# Reshaping a minibinder for a bacterial molybdenum cofactor carrier

Target, the molybdenum cofactor carrier: MLLKIISGGQTGADRAALDAGLDAGFPIGGSCPVGRMAEDGPIDQRYNLLEIGGGYRQRTRKNVADGDGTAIFYDAYLQGGTEATVAFCIKQGKPYKLIDIALVTQTVAVDLLMDFVQQFNISILNVAGPRASGCPAIYDYVNQVISQVIQRSMAE

Starting binder: NEKEKNKEVLKVIQIDSIDPKHLRKRVKKGRKELKKIEKKYGKTKMTEALKSLLDIIQKALDEL

Modelled complex:
């Protein structure tokens, strides 16, 4: 049973997932860098995130570790922090689900993530993907998909 | 025939597993499926992206 969404608080995929949780009144969390660094300035305090040392890499590693599984959104190519997330999932033996927004409709992505949550008994879902500047379409896609995953999980 | 191409591509991106031995097997299967797609439809940006994904996963597996 899905109970919580966690992410790193960066623009794009991270923010979209946290916003989906806040808008639905669903529990959110996660780790962010000391100083609450993000592309659009310091992460707003309404995102109840734990500040940790070691910059973006360490908070990414911790979010993978803290989640029961990770939904990884991307547009065609895994790059930067999103590539690192995949590597952390594999090295930590954590379940992950890859969603290429160029190939997968939002409807199909919701079905895939509902199946993923059920298959691995995920209570804490970590969400990762590119920042907004790297993928302009990512926020709307992830926000709509995670909102629907939350709604379907709450209806259970 | 865009729907059929997407269906074959989706088979490749379903390479999620927590067991490294199982994941290595899925990467091999994914590379075989990717070659079939390239033979049927040619090399495209999509097939190049899928090769990149498989290479990233293999790199992580090699570092275990």
């Amino acid at each position: 049973m899905l109970l919580k969404i966690i992410s790193g608080g960066q623009t794009g995929a991270d923010r979209a997932a946290l916003d989906a949780g806040l808008d639905a009144g669903f529990p959110i969390g996660g780790s962010c860098p000391v100083g609450r660094m993000a592309e659009d300035g310091p992460i707003d305090q309404r995102y109840n995130l734990l500040e940790i040392g070691g910059g973006y890499r360490q908070r990414t590693r911790k979010n993978v570790a803290d989640g029961d599984g990770t939904a990884i959104f991307y547009d065609a190519y895994l790059q930067g922090g999103t590539e690192a997330t995949v590597a952390f999932c594999i090295k930590q033996g954590k379940p992950y689900k890859l969603i290429d927004i160029a190939l997968v409709t939002q409807t199909v992505a919701v079905d895939l993530l509902m199946d993923f949550v059920q298959q691995f008994n995920i209570s804490i879902l970590n969400v990762a993907g590119p920042r907004a500047s790297g993928c302009p379409a990512i926020y709307d896609y992830v926000n709509q998909v995670i909102s629907q995953v939350i709604q379907r999980s709450m209806a259970e | 025939n865009e729907k059929e191409k997407n269906k074959e591509v989706l088979k490749v991106i379903q390479i999620d597993s927590i067991d490294p031995k199982h994941l290595r097997k899925r990467v091999k299967k994914g590379r075989k499926e990717l070659k079939k797609i390239e033979k049927k439809y040619g090399k495209t940006k999509m097939t190049e992206a899928l090769k990149s994904l498989l290479d990233i996963i293999q790199k992580a597996l090699d570092e275990l």

All structures and binding effects here are computed predictions, not measurements.

## 1. A49L and I57Y

What happens if the binder's third helix takes two larger side chains, A49L and I57Y?

Prediction: Computed binding falls far below the start. A49 originally rests against target A76 and Y77, and I57 against target I90. The variant cannot be placed reliably, so crowding is only a guess.

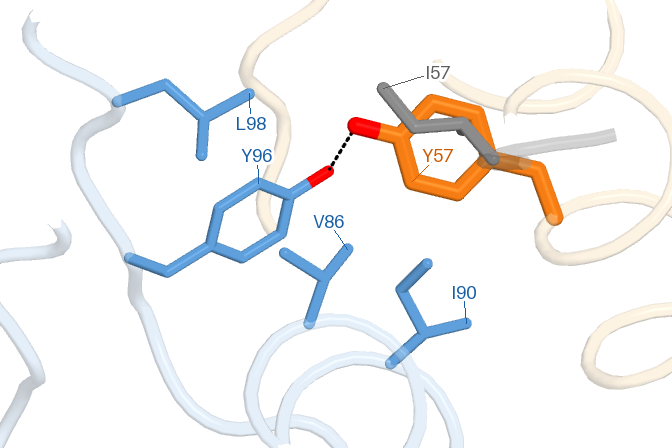
I57Y, with the old side chain gray, the new orange, and target V86, I90, Y96 and L98 blue. These views use one predicted model apiece and draw its polar contacts as dashes; the text counts only contacts that most of the models share.

## 2. I18D and L64Q

How do two polar loop swaps, I18D and L64Q, fare?

Prediction: They score below the start. I18 lies against target G93, K94 and P95, whereas D18 only grazes that area. Q64 hydrogen-bonds to the backbone of target I90, apparently too little compensation.

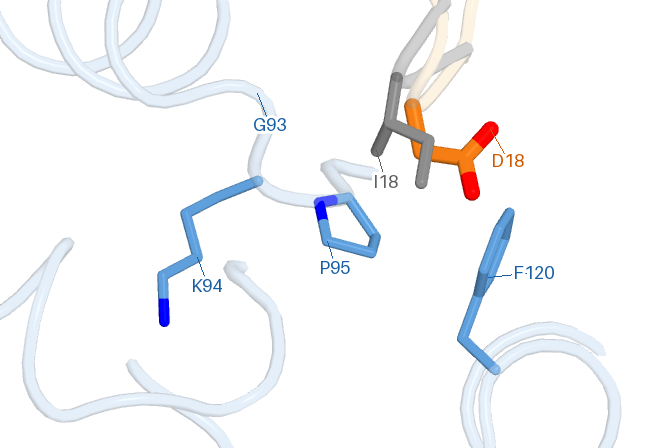
I18D with target G93, K94, P95 and F120.

## 3. L53W and I57T

Suppose one side chain grows and another shrinks: what do L53W and I57T do?

Prediction: Computed binding drops sharply, with no dependable arrangement of the complex. L53 normally meets target L78 and L98, and I57 meets target I90. Either a bulky ring or a polar hydroxyl could disturb this hydrophobic patch.

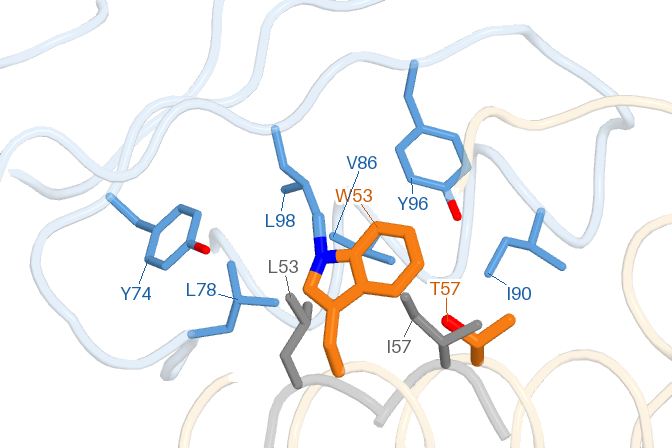
L53W and I57T with target L78, V86, I90 and L98.

## 4. I57A

What about I57A alone?

Prediction: It is predicted to be strongly deleterious. The binder's placement becomes uncertain, but alanine is probably too short to replace isoleucine against target I90.

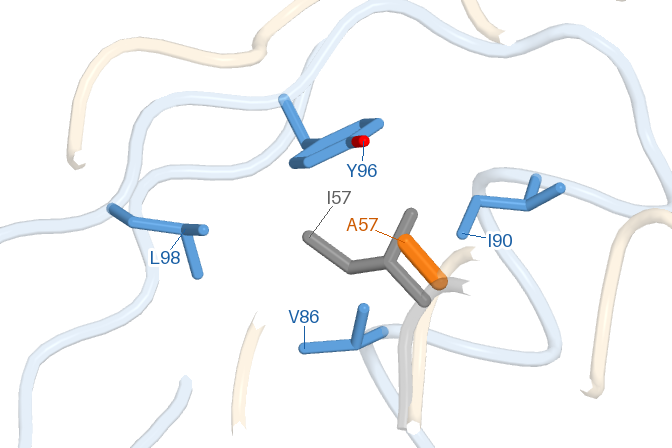
I57A with target V86, I90, Y96 and L98.

## 5. I57Y and L64R

How does I57Y behave alongside L64R?

Prediction: This design scores far below the start and has no trustworthy pose. Arginine puts positive charge where leucine touched target K91, also positive. Still, every swap at 57 accompanies a large loss, suggesting a need for isoleucine's shape.

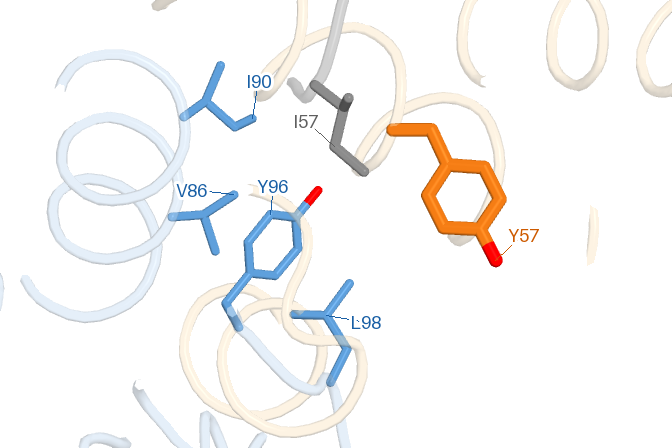
I57Y laid onto the earlier pose, with target V86, I90, Y96 and L98.

## 6. I13G and A49H

What follows from I13G in the first helix and A49H in the third?

Prediction: Much weaker binding is expected, and no reliable complex emerges. I13 only skims the target, but glycine may loosen its helix, while histidine may crowd target A76 and Y77. The effects cannot be separated.

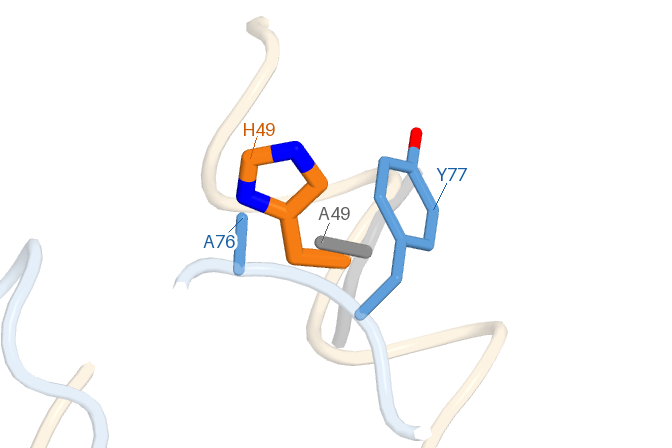
A49H with target A76 and Y77.

## 7. I15K and A60W

Which way do I15K and A60W move the design?

Prediction: Computed binding goes down. W60 hydrogen-bonds to target E83, but binder positions 57 and 60 both leave target I90, and position 15 loses its backbone hydrogen bond to target Y96. Those losses seem to outweigh new contacts elsewhere.

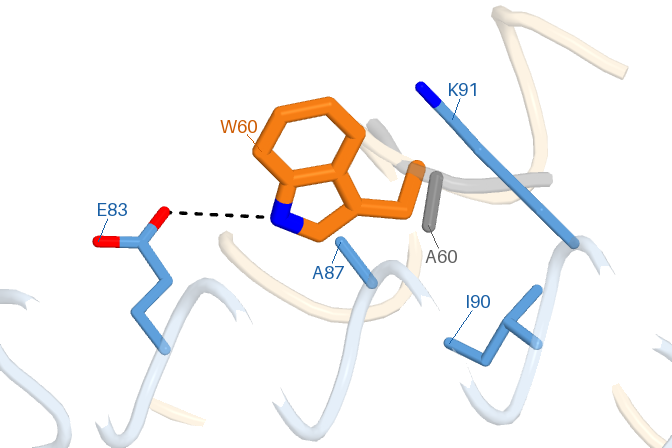
A60W with target E83, A87, I90 and K91.

## 8. I56S and E63L

What if I56S adds a hydroxyl while E63L removes a charge?

Prediction: The pair scores far below the start. S56 hydrogen-bonds to target E83 but gives up target L78, and L63 forfeits the salt bridge to target K91. Binder L53 and I57 also lose hydrophobic contacts, so the disruption appears to spread.

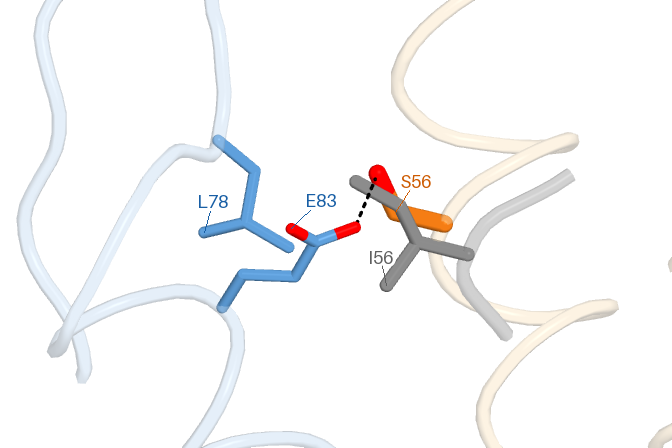
I56S with target L78 and E83.

## 9. M46R and L64I

How do M46R and L64I compare with the start?

Prediction: Computed binding goes up, and this becomes the working design. R46 keeps methionine's contact with target L103 and adds a salt bridge to target D100. I64 retains target K91 and, along with binder L61, reaches target I90. Either swap could be responsible.

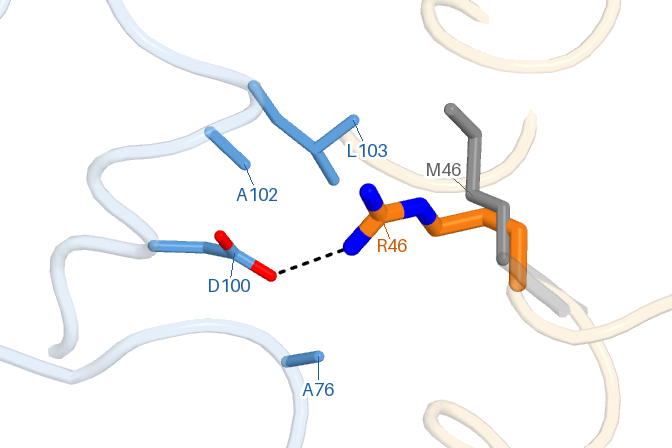
M46R with target A76, D100, A102 and L103.

## 10. A49R

What does another arginine, A49R, bring?

Prediction: It is predicted to bind more weakly than the working design. R49 still touches target A76 and Y77, but binder R46 loses its salt bridge to target D100, perhaps displaced by its large, like-charged neighbor.

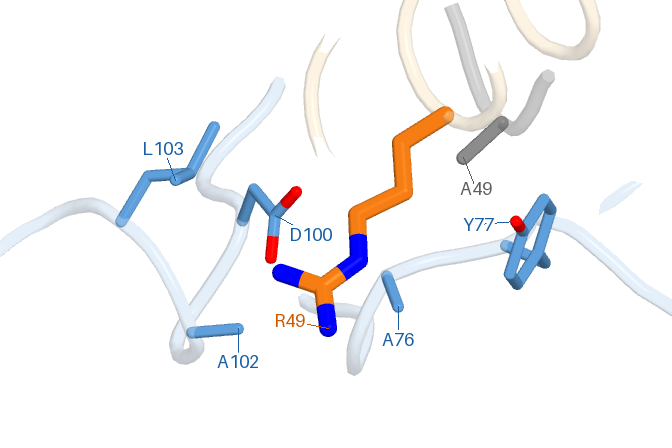
A49R with target A76, Y77 and D100.

## 11. I18D and K36E

Do two acidic swaps, I18D and K36E, change anything?

Prediction: They are predicted to be neutral and are not kept. Position 18 trades target G93 and K94 for F120 while retaining P95, perhaps an even exchange. Position 36 has no lasting target contact either way.

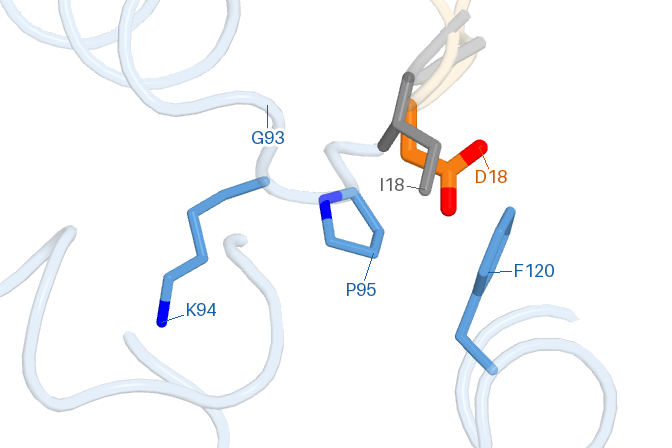
I18D with target G93, K94, P95 and F120.

## 12. K5V and D16L

What comes of removing two charges with K5V and D16L?

Prediction: Tighter binding is predicted, and both swaps join the working design. Position 16 exchanges a salt bridge with target K97 for a backbone hydrogen bond to target Y96. Binder S17 now bonds to the backbone of target L98, while I18 leaves target G93 and P95. This rearrangement plausibly explains the gain, although V5, which makes no steady contact, could help indirectly.

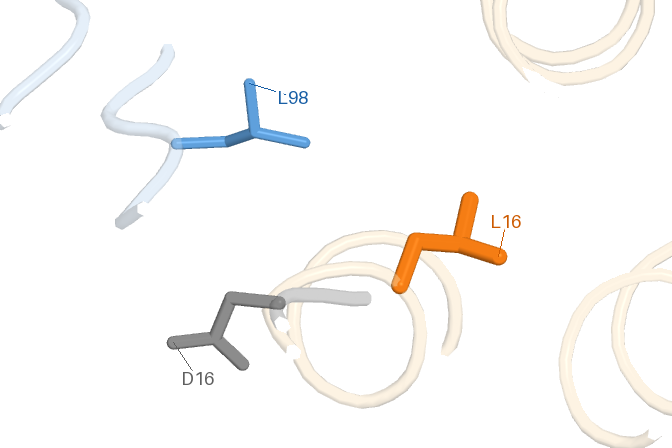
D16L with target L98, the old binder laid onto the new pose.

## 13. I56V

Does trimming one carbon with I56V matter?

Prediction: Computed binding holds level, and I56 stays. Valine keeps target E83 but loses target L78, suggesting that this particular contact is dispensable.

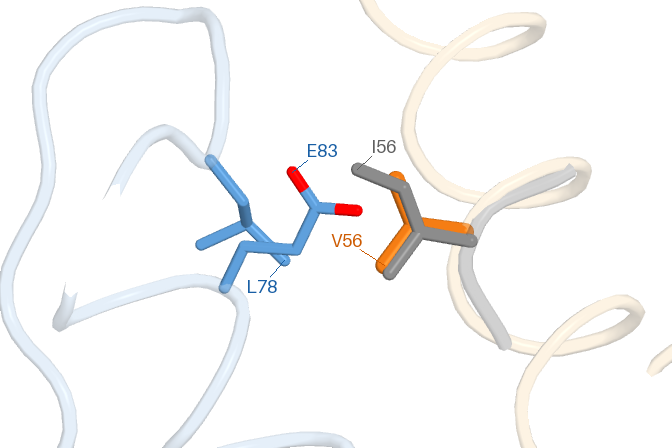
I56V with target L78 and E83.

## 14. I18D

What does I18D do by itself in the current working design?

Prediction: It scores above the working design and is kept. I18 by now only brushes target Y96. D18 forms a backbone-to-backbone hydrogen bond with it, makes a salt bridge to target K97 and rests against target F120. The rearranged loop probably positions aspartate better than in designs 2 and 11, though each of those carries a second swap.

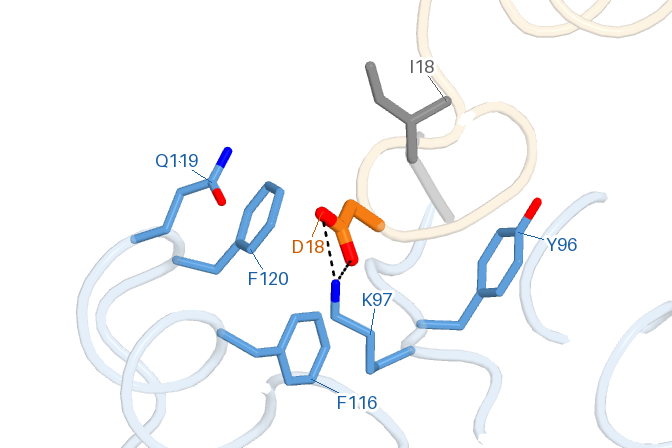
I18D with target Y96, K97 and F120.

## 15. K45R

Is there a difference between positive side chains in K45R?

Prediction: Computed binding is essentially unchanged, so K45 remains. Both residues merely graze target Y77, which likely leaves little to gain.

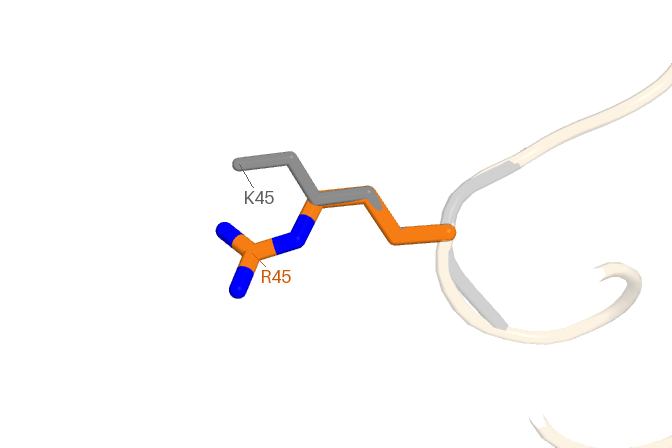
K45R, with no target residue near enough to draw.

## 16. R46M and E48K

What happens when R46M restores methionine and E48K reverses a charge?

Prediction: The pair scores level with the working design and is set aside. R46 no longer shows its salt bridge here, and methionine covers target L103 too. Position 48 stays at the fringe of target Y77.

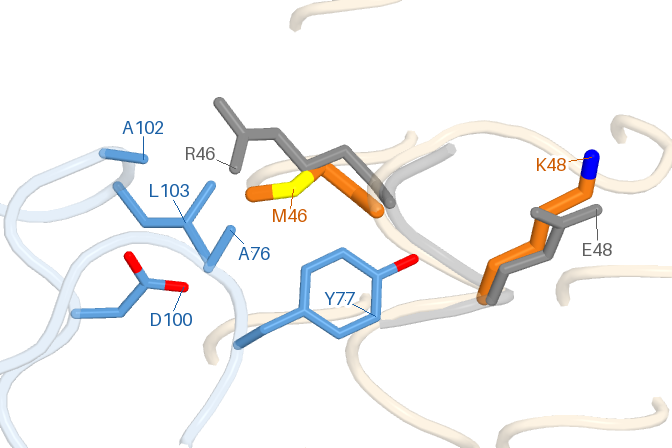
R46M and E48K with target Y77, D100 and L103.

## 17. A49F

How does an aromatic ring, A49F, suit the third helix?

Prediction: It is predicted to be deleterious. F49 adds target Y74 and L78 to alanine's contacts, but binder S52 loses target Y77, and binder L53 and I56 lose target L78. The ring seems to gain its place at its neighbors' expense.

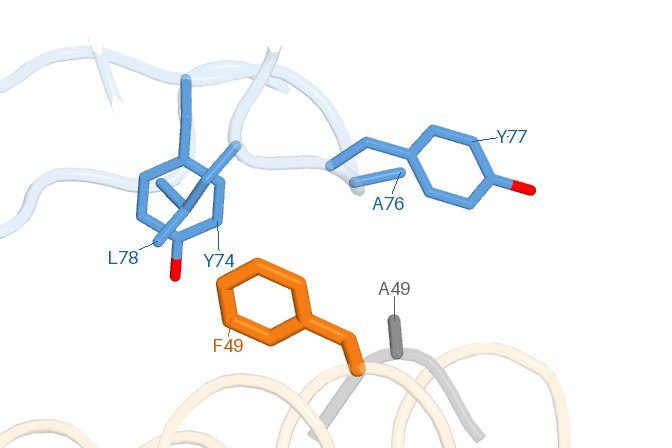
A49F with target Y74, A76, Y77 and L78.

## 18. E48K

What is the effect of E48K alone?

Prediction: Computed binding stays about the same, and E48 is retained. Neither glutamate nor lysine does more than brush target Y77, so charge here appears unimportant.

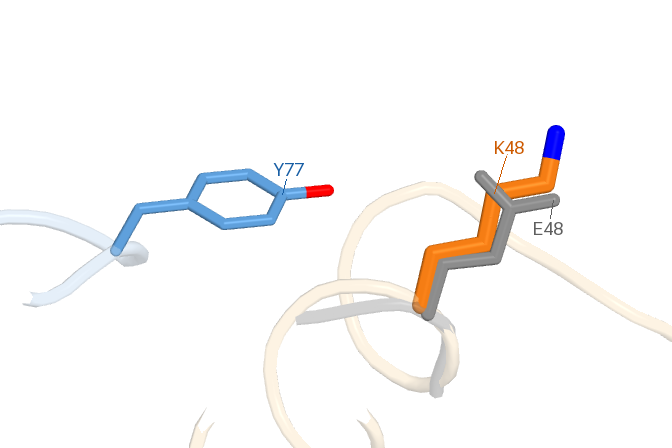
E48K with target Y77.

## What the predictions favor

The best design carries K5V, D16L, I18D, M46R and L64I. It scores far above the start, with a confidently modeled interface.

Final binder: NEKEVNKEVLKVIQILSDDPKHLRKRVKKGRKELKKIEKKYGKTKRTEALKSLLDIIQKALDEI

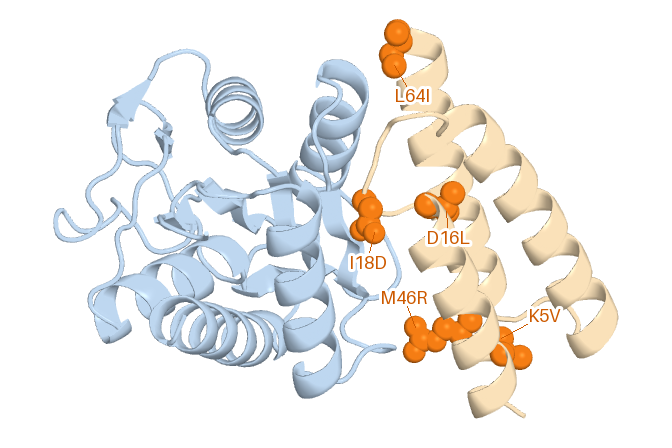
The final complex, target pale blue and binder pale orange, with side chains that differ from the start as orange spheres.

The predictions favor a closely fitted aliphatic face on the binder's third helix: L53 against target L78 and L98, and I57, A60, L61 and I64 around target I90. The evidence is clearest for isoleucine at 57 and for a small residue at 49, facing target A76 and Y77. Binder E63 complements target K91, although its contribution is never isolated.

They also favor hydrogen bonds from binder positions 16 to 18 to the target's Y96–L98 strand, with aspartate at 18 pairing with target K97 once L16 and V5 are present. At binder 46, a long side chain reaching target L103 appears sufficient, whether arginine or methionine. Positions 45 and 48 tolerate the swaps tried, and 56 accepts valine.

The models argue against enlarging binder position 49 or shrinking 57 and, less directly, against tyrosine at 57 or tryptophan at 53 or 60. They disfavor new contacts that come at the cost of the hydrophobic packing around them.